A phenylalanine sits on a helix near the start of the target's chain, its greasy ring one turn away from a charged arginine. It belongs to maltose-6'-phosphate glucosidase from Klebsiella pneumoniae, the target for an 82-residue minibinder with three helices.

Target sequence: MKLTVLGGGGVRSAFLAKSLAYNAHRIGLTEVVFLDNSADNLAIFGEIARYVFNTIRPDIQFSTTTDPVAALQDANYIITTLRVGGDESRIRDERIALEHNTLGQETTGAGGFAMAMRSIPAILRYCRLIEEHAAEDAILFNFTNPSGLVTEAIIKSGFKRRVYGICDAPPS

Starting binder: VDDDDAGLSPPQLLLKVLAQIDRIHARMYGGNSPPVRSLNAYVRFMIARAARADDDDDDDDEDDEAERARLRRRVLRAFGLI

A model of the two together, with the target as the first chain:
Amino acid sequence: MKLTVLGGGGVRSAFLAKSLAYNAHRIGLTEVVFLDNSADNLAIFGEIARYVFNTIRPDIQFSTTTDPVAALQDANYIITTLRVGGDESRIRDERIALEHNTLGQETTGAGGFAMAMRSIPAILRYCRLIEEHAAEDAILFNFTNPSGLVTEAIIKSGFKRRVYGICDAPPS
Amino acid sequence: VDDDDAGLSPPQLLLKVLAQIDRIHARMYGGNSPPVRSLNAYVRFMIARAARADDDDDDDDEDDEAERARLRRRVLRAFGLI
């Protein structure tokens, strides 16, 4: 199974890589691709992710790319973790949020709406590419905040693949 | 492997993994946990290095690569990988 991460150049991607590597055999992963529009952020976070996979699951083919068509080609699972803005701005914002503990929990209201207004157009462009290039039975997992608003926008856009948001997760 | 996860399909397991990462991120948002501190230090160094890349001065790059490797090892230790 091929899994593609859209927005793989962020702080969450390092933690995602660790969790994916530990669960890879049960998910059936053979290939993982991190896509980001910034080669610099992929060099930072993709390097950490590569060490994670090489240590835990060296049998998985891990790669990074800035080419969304190559990233999505025949992908079985797609995760969106996008944050629209400059790459330097995104790194700084994620660090600030980690220090203040509020970004992922307070994505409703005016702040959540402004973030959704920036993220939704990018996500919908990726939805078109997923329908064109990903596996016919591909599943999209939306991790892009605000999760509820972004997931609803995907559904209402008429997206033709299965999509789940974080709120759909089974109880732990 | 968590025994409570034994009945989950691959898509359900992946969704549970993503929800767990979101909860971990929320708990670590104080910025002082070893994994968060190590990532922030590495990220700050890499941003500052990228800002200097316009110089093309290779001698400074040797010291920068040593510091990059040190900070990367610190991240890997904080993640429990070495």

Every structure and every change in binding described here was predicted, not measured. Each candidate was made by substituting binder residues in the running best, and was then compared with it.

## Candidate 1: L8Y, G30A

The bottom line on L8Y and G30A was that predicted binding hardly changed. The starting binder had no reliable placement on the target, and altering loop residue Leu8 and Gly30 in helix 1 did not supply one.

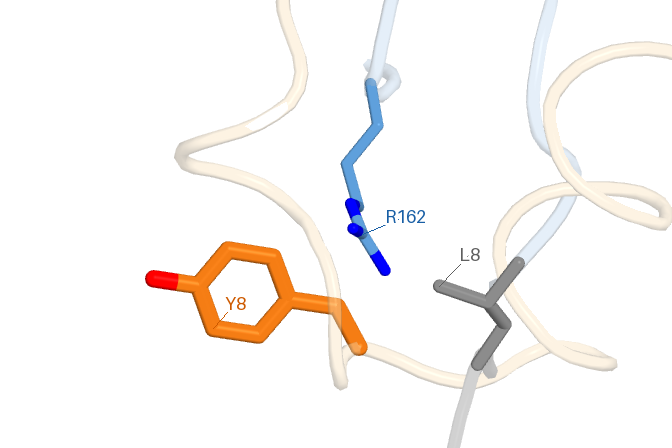
L8Y near target Arg162, with the old binder laid onto the new pose; in all close-ups the old side chain is gray, the new one orange and target residues blue. Throughout, dashed lines are the polar contacts of just the one model drawn; the text follows the consensus of the predictions, so the two can differ.

## Candidate 2: V36A

With V36A introduced, computed affinity held roughly steady. Trimming this helix 2 valine left the binder's position uncertain, so there were no trustworthy contacts to interpret.

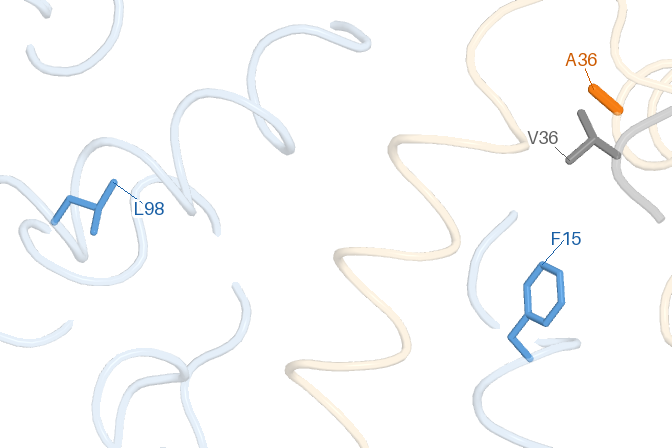
V36A with target Phe15 and Leu98.

## Candidate 3: M46V

The M46V variant was predicted to bind about as strongly as the start. A short, branched side chain replaced a flexible one in helix 2, and the binder still did not settle.

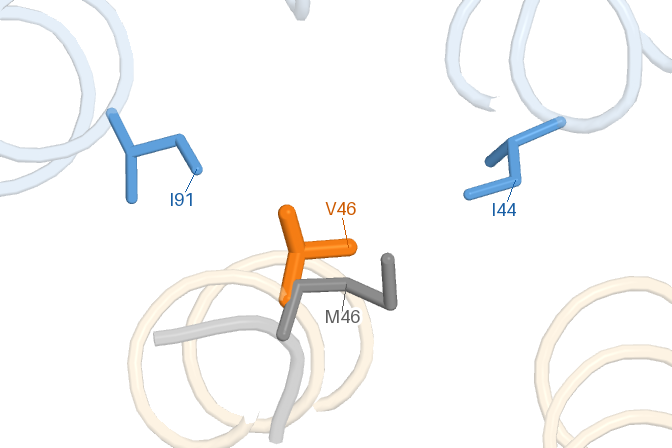
M46V with target Ile44 and Ile91, the old binder laid onto the new pose.

## Candidate 4: L8R, P11Y, F79I

With L8R, P11Y and F79I, modelled engagement remained about level. These changes to a loop, helix 1 and helix 3 produced no convincing docking, and the starting design remained the running best.

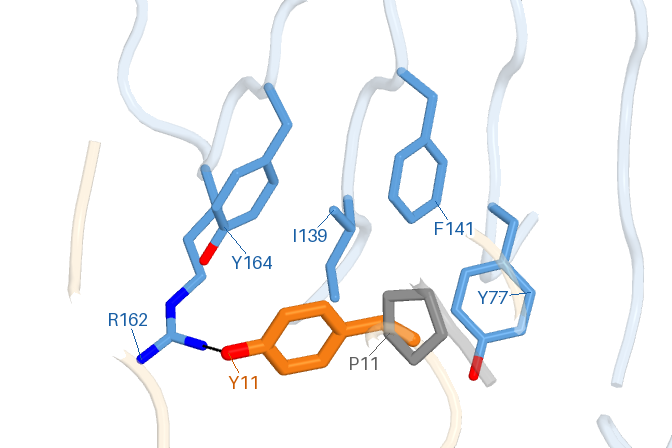
P11Y with target Tyr77, Ile139, Phe141 and Tyr164.

## Candidate 5: L13Y, I21H, I24T

The predicted affinity of the L13Y, I21H and I24T variant came out far ahead, and all three helix 1 substitutions were carried forward.

The binder now had a defined position. Its Tyr13 hydrogen-bonded to target Asn23 and lay against Arg26. His21 nestled among target Phe15, the phenylalanine beside the arginine, and Leu16, Ser19 and Phe143, with a hydrogen bond to Ser19. Thr24 made no lasting contact. The two rings, each able to pack and hydrogen-bond, plausibly suited this partly polar surface, though neither was tested alone.

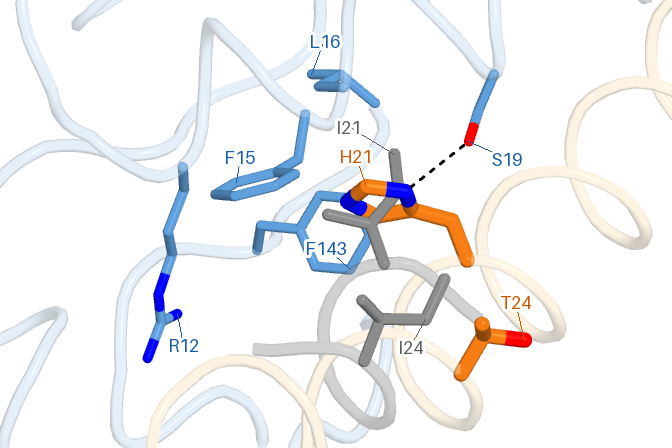
I21H and I24T with target Arg12, Phe15, Leu16, Ser19 and Phe143.

## Candidate 6: A26T, R68N, G80I

Under A26T, R68N and G80I, the modelled interface became weaker. In the binder's tail, Ile80 reached target Val52, Thr55 and Ile56, but its neighbours Phe79 and Leu81 lost Val52. In helix 3, Asn68 gave up arginine's salt bridge to target Glu47, while Thr26 merely grazed target Arg12. The losses may have outweighed the new packing.

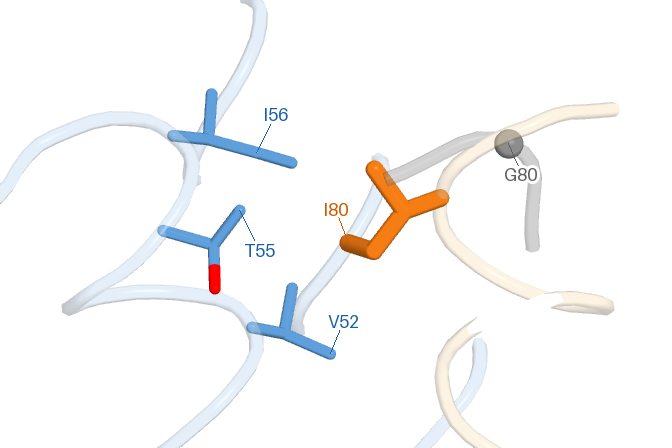
G80I with target Val52, Thr55 and Ile56.

## Candidate 7: D5L, L8Q, L39H

The verdict on D5L, L8Q and L39H was far poorer predicted binding. Binder Asp5 and Leu8 had made backbone hydrogen bonds to target Arg26, and Leu39 in helix 2 had rested on target Phe15. The variant no longer docked reliably. Polar histidine may have suited that greasy spot badly, but the blame could not be assigned.

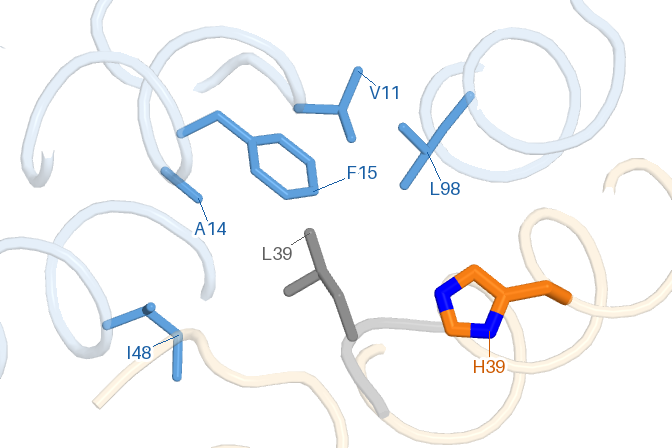
L39H with target Val11, Ala14, Phe15 and Ile48, the variant laid onto the earlier pose.

## Candidate 8: L8F

With L8F introduced, computed affinity fell sharply, and the binder lost its defined position. Leu8 had held target Arg26 through a backbone hydrogen bond, which phenylalanine could also make in principle, so the contacts did not explain the drop.

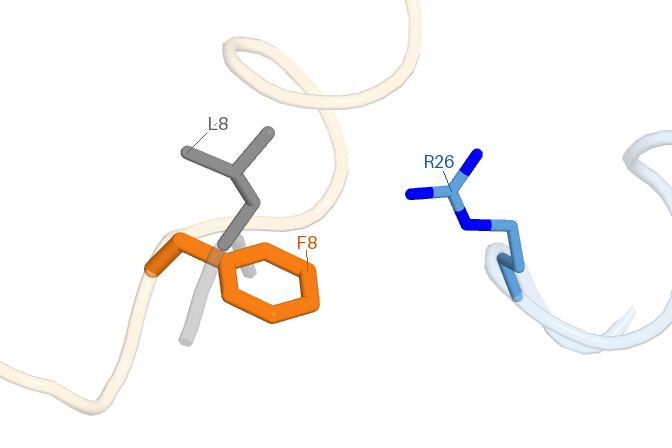
L8F with target Arg26.

## Candidate 9: L81I

The L81I variant was predicted to bind more strongly and became the running best. Leucine in the binder's tail had touched target Val52 and Ile56; isoleucine kept both and added Thr55, suggesting that branching nearer the backbone fitted this patch better. Elsewhere, binder Asp22 gained a salt bridge to target Arg12, while binder Phe79 left Val52.

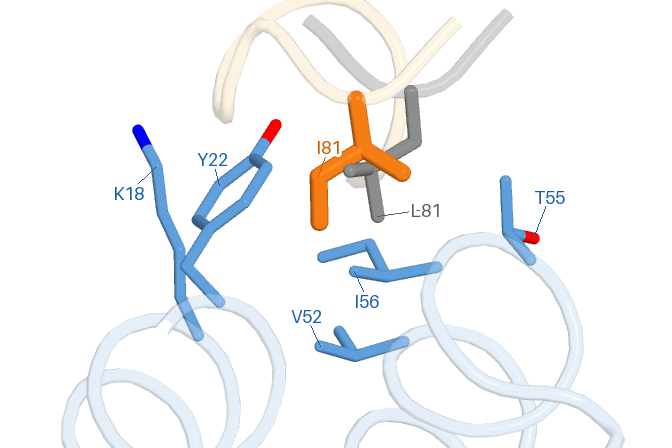
L81I with target Val52, Thr55 and Ile56.

## Candidate 10: H21W, P35L, N40E

With H21W, P35L and N40E, modelled engagement faded. Trp21 reached target Arg12 and traded the Ser19 hydrogen bond for one to the Phe15 backbone. The two helix 2 positions kept their target partners, Phe15 and Leu98. Despite some new packing elsewhere, the start of the binder lost contacts with target Arg26 and Ile27, perhaps because the bulky tryptophan shifted helix 1.

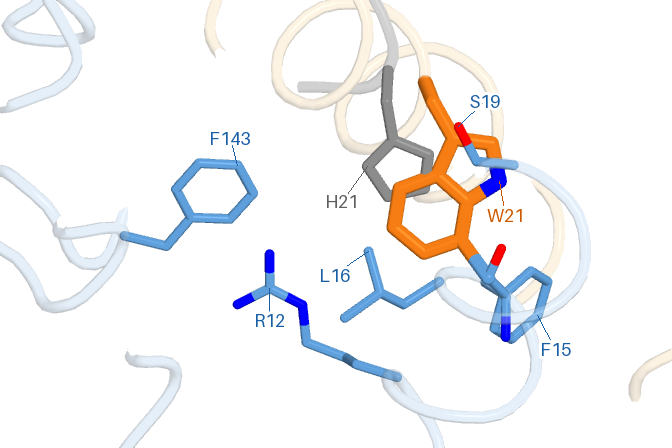
H21W with target Arg12, Phe15, Leu16 and Ser19.

## Candidate 11: L8N, D22S, L39T

The predicted affinity of the L8N, D22S and L39T variant came out far behind. Ser22 hydrogen-bonded to the backbone of target Cys167, but lacked aspartate's salt bridge to Arg12 and its packing against Phe143 and Ile166. Asn8 let go of target Arg26, and Thr39 only brushed target Val11 where leucine had met Phe15 and Phe45. Any of these losses could have mattered.

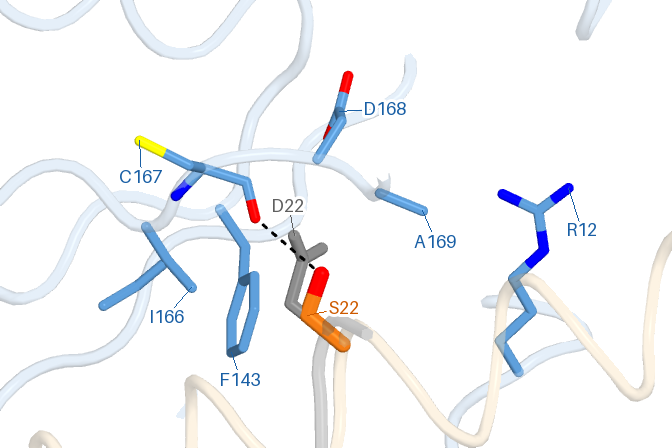
D22S with target Arg12, Phe143, Ile166 and Cys167.

## Candidate 12: A6G, L18F, N32L

Under A6G, L18F and N32L, the computed interface weakened. In helix 1, Phe18 kept leucine's hydrophobic target partners, Ile79, Phe141, Phe143 and Ile166, and added Leu16 and Leu20. However, binder positions 5, 6 and 8 all lost touch with target Arg26, and position 32 stayed unengaged. Either the larger ring or the flexible glycine might have unsettled the leading loop.

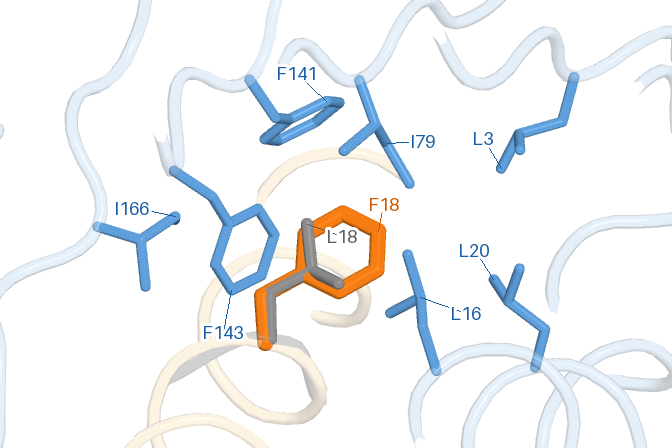
L18F with target Leu16, Leu20, Ile79, Phe141 and Phe143.

## Candidate 13: R72L

The bottom line on R72L was poorer predicted binding. Arg72 in helix 3 had lain against target Glu47 and hydrogen-bonded to Tyr51. Leucine touched target Ile48 and Tyr51 but offered neither charge nor a hydrogen bond, which probably explained the decline.

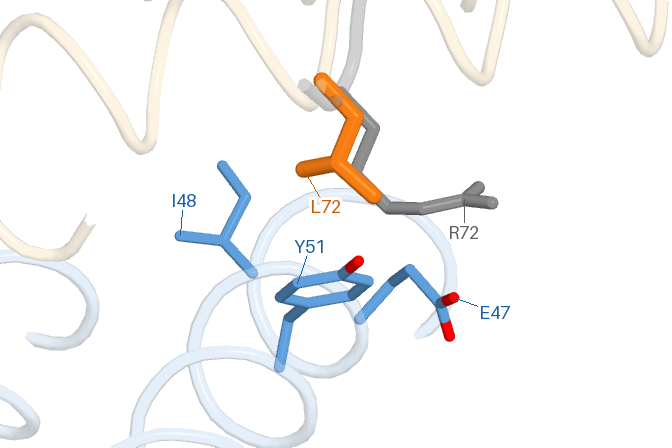
R72L with target Glu47, Ile48 and Tyr51.

## Candidate 14: P10W

With P10W introduced, modelled affinity fell steeply. Pro10, at the start of helix 1, had rested on target Ile27. Tryptophan spread across target Arg26, Ile27 and Gly28, but binder Pro11 lost target Tyr77. A compact, rigid residue may have been needed to seat this end of the helix.

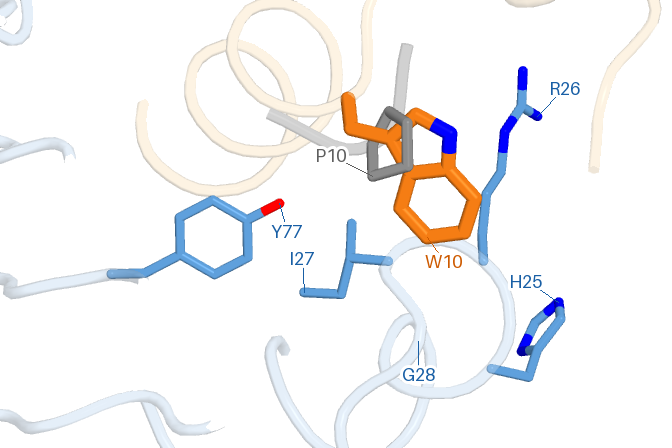
P10W with target Arg26, Ile27, Gly28 and Tyr77.

## Candidate 15: L18S

The L18S variant was expected to bind far less strongly. Serine kept only target Phe143, abandoning Ile79, Phe141 and Ile166. A small polar group probably left this hydrophobic pocket underfilled, and new contacts from binder Leu15 and Lys16 did not compensate.

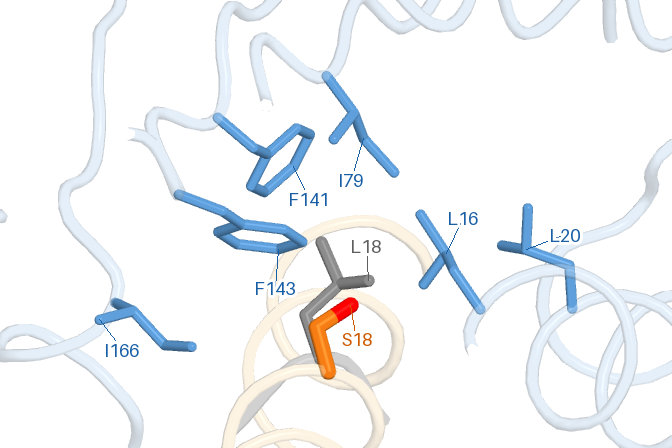
L18S with target Ile79, Phe141, Phe143 and Ile166.

## Candidate 16: M28E, Y42F, I47R

With M28E, Y42F and I47R, predicted engagement intensified, and all three were kept. In helix 2, Phe42 retained target Ile44 and Ile48 and added Glu47. Binder Arg47 exchanged packing against target Ile91 and Arg95 for a hydrogen bond to Asn41, while position 28 still had no stable contact. Binder Val36 and Val43 also gained packing, so helix 2 may have sat more snugly, though no single substitution could be credited.

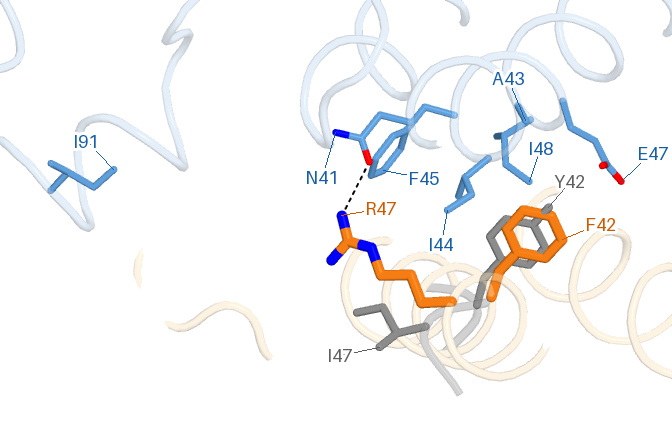
Y42F and I47R with target Asn41, Ile44, Glu47, Ile48 and Ile91.

## Candidate 17: R72L

The computed affinity of R72L, set against the updated running best, came out behind. Here Arg72 had a salt bridge to target Glu47 as well as its hydrogen bond to Tyr51. Leucine lost both and only leaned on Tyr51, reinforcing the inference that arginine's charged tip mattered.

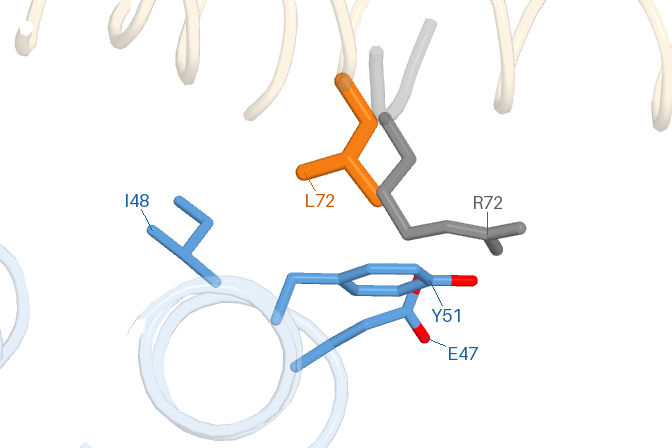
R72L with target Glu47, Ile48 and Tyr51.

## Candidate 18: H21M, Y29Q

Under H21M and Y29Q, the modelled interface became stronger, and both were kept. Met21 retained histidine's target partners, Phe15, Leu16, Ser19 and Phe143, without the hydrogen bond. An unbranched, flexible side chain may have moulded better to this mostly greasy hollow. Position 29 made no steady contact before or after, but an indirect contribution remained possible: neighbouring Glu28 now touched target Phe15, while binder Pro35 and Val36 left it.

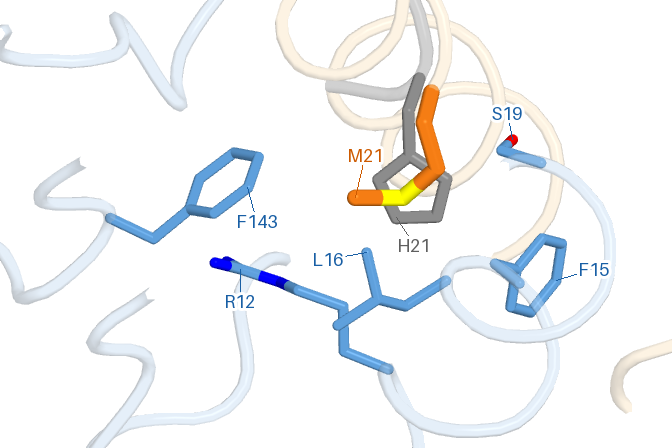
H21M with target Phe15, Leu16, Ser19 and Phe143.

## The final design

Candidate 18 was the overall best, with a confidently modelled interface and far better predicted binding than the start. It carried L13Y, I21M (by way of histidine), I24T, M28E, Y29Q, Y42F, I47R and L81I.

Final binder: VDDDDAGLSPPQYLLKVLAQMDRTHAREQGGNSPPVRSLNAFVRFMRARAARADDDDDDDDEDDEAERARLRRRVLRAFGII

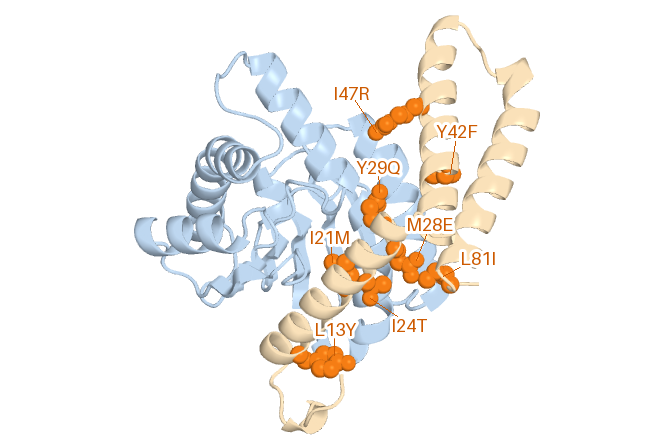
The final complex, with the target pale blue, the binder pale orange and side chains that differ from the start as orange spheres.

## What this target wants

The predictions favored a first helix with moderately sized hydrophobic side chains at its centre: Leu18 against target Ile79, Phe141 and Phe143, and Met21 beside target Phe15 and Leu16. Polar contacts flanked them, with binder Tyr13 hydrogen-bonding to target Asn23 and acidic Asp22 pairing with target Arg12.

On the other helices, the favored design placed aromatic Phe42 over target Ile44 and Ile48, Arg47 by target Asn41, and Arg68 and Arg72 by target Glu47. In the tail, isoleucine at position 81 was preferred to leucine against target Val52, Thr55 and Ile56.

The clearest things to avoid, each tested alone, were phenylalanine at binder position 8, tryptophan at 10, serine at 18 and leucine at 72. Large aromatics at 18 or 21, polar residues at 39 and loss of charge at 22 or 68 were also disfavored, though only tried alongside other substitutions. Overall, the predictions favored side chains that filled the hydrophobic patches without disturbing the polar contacts around them.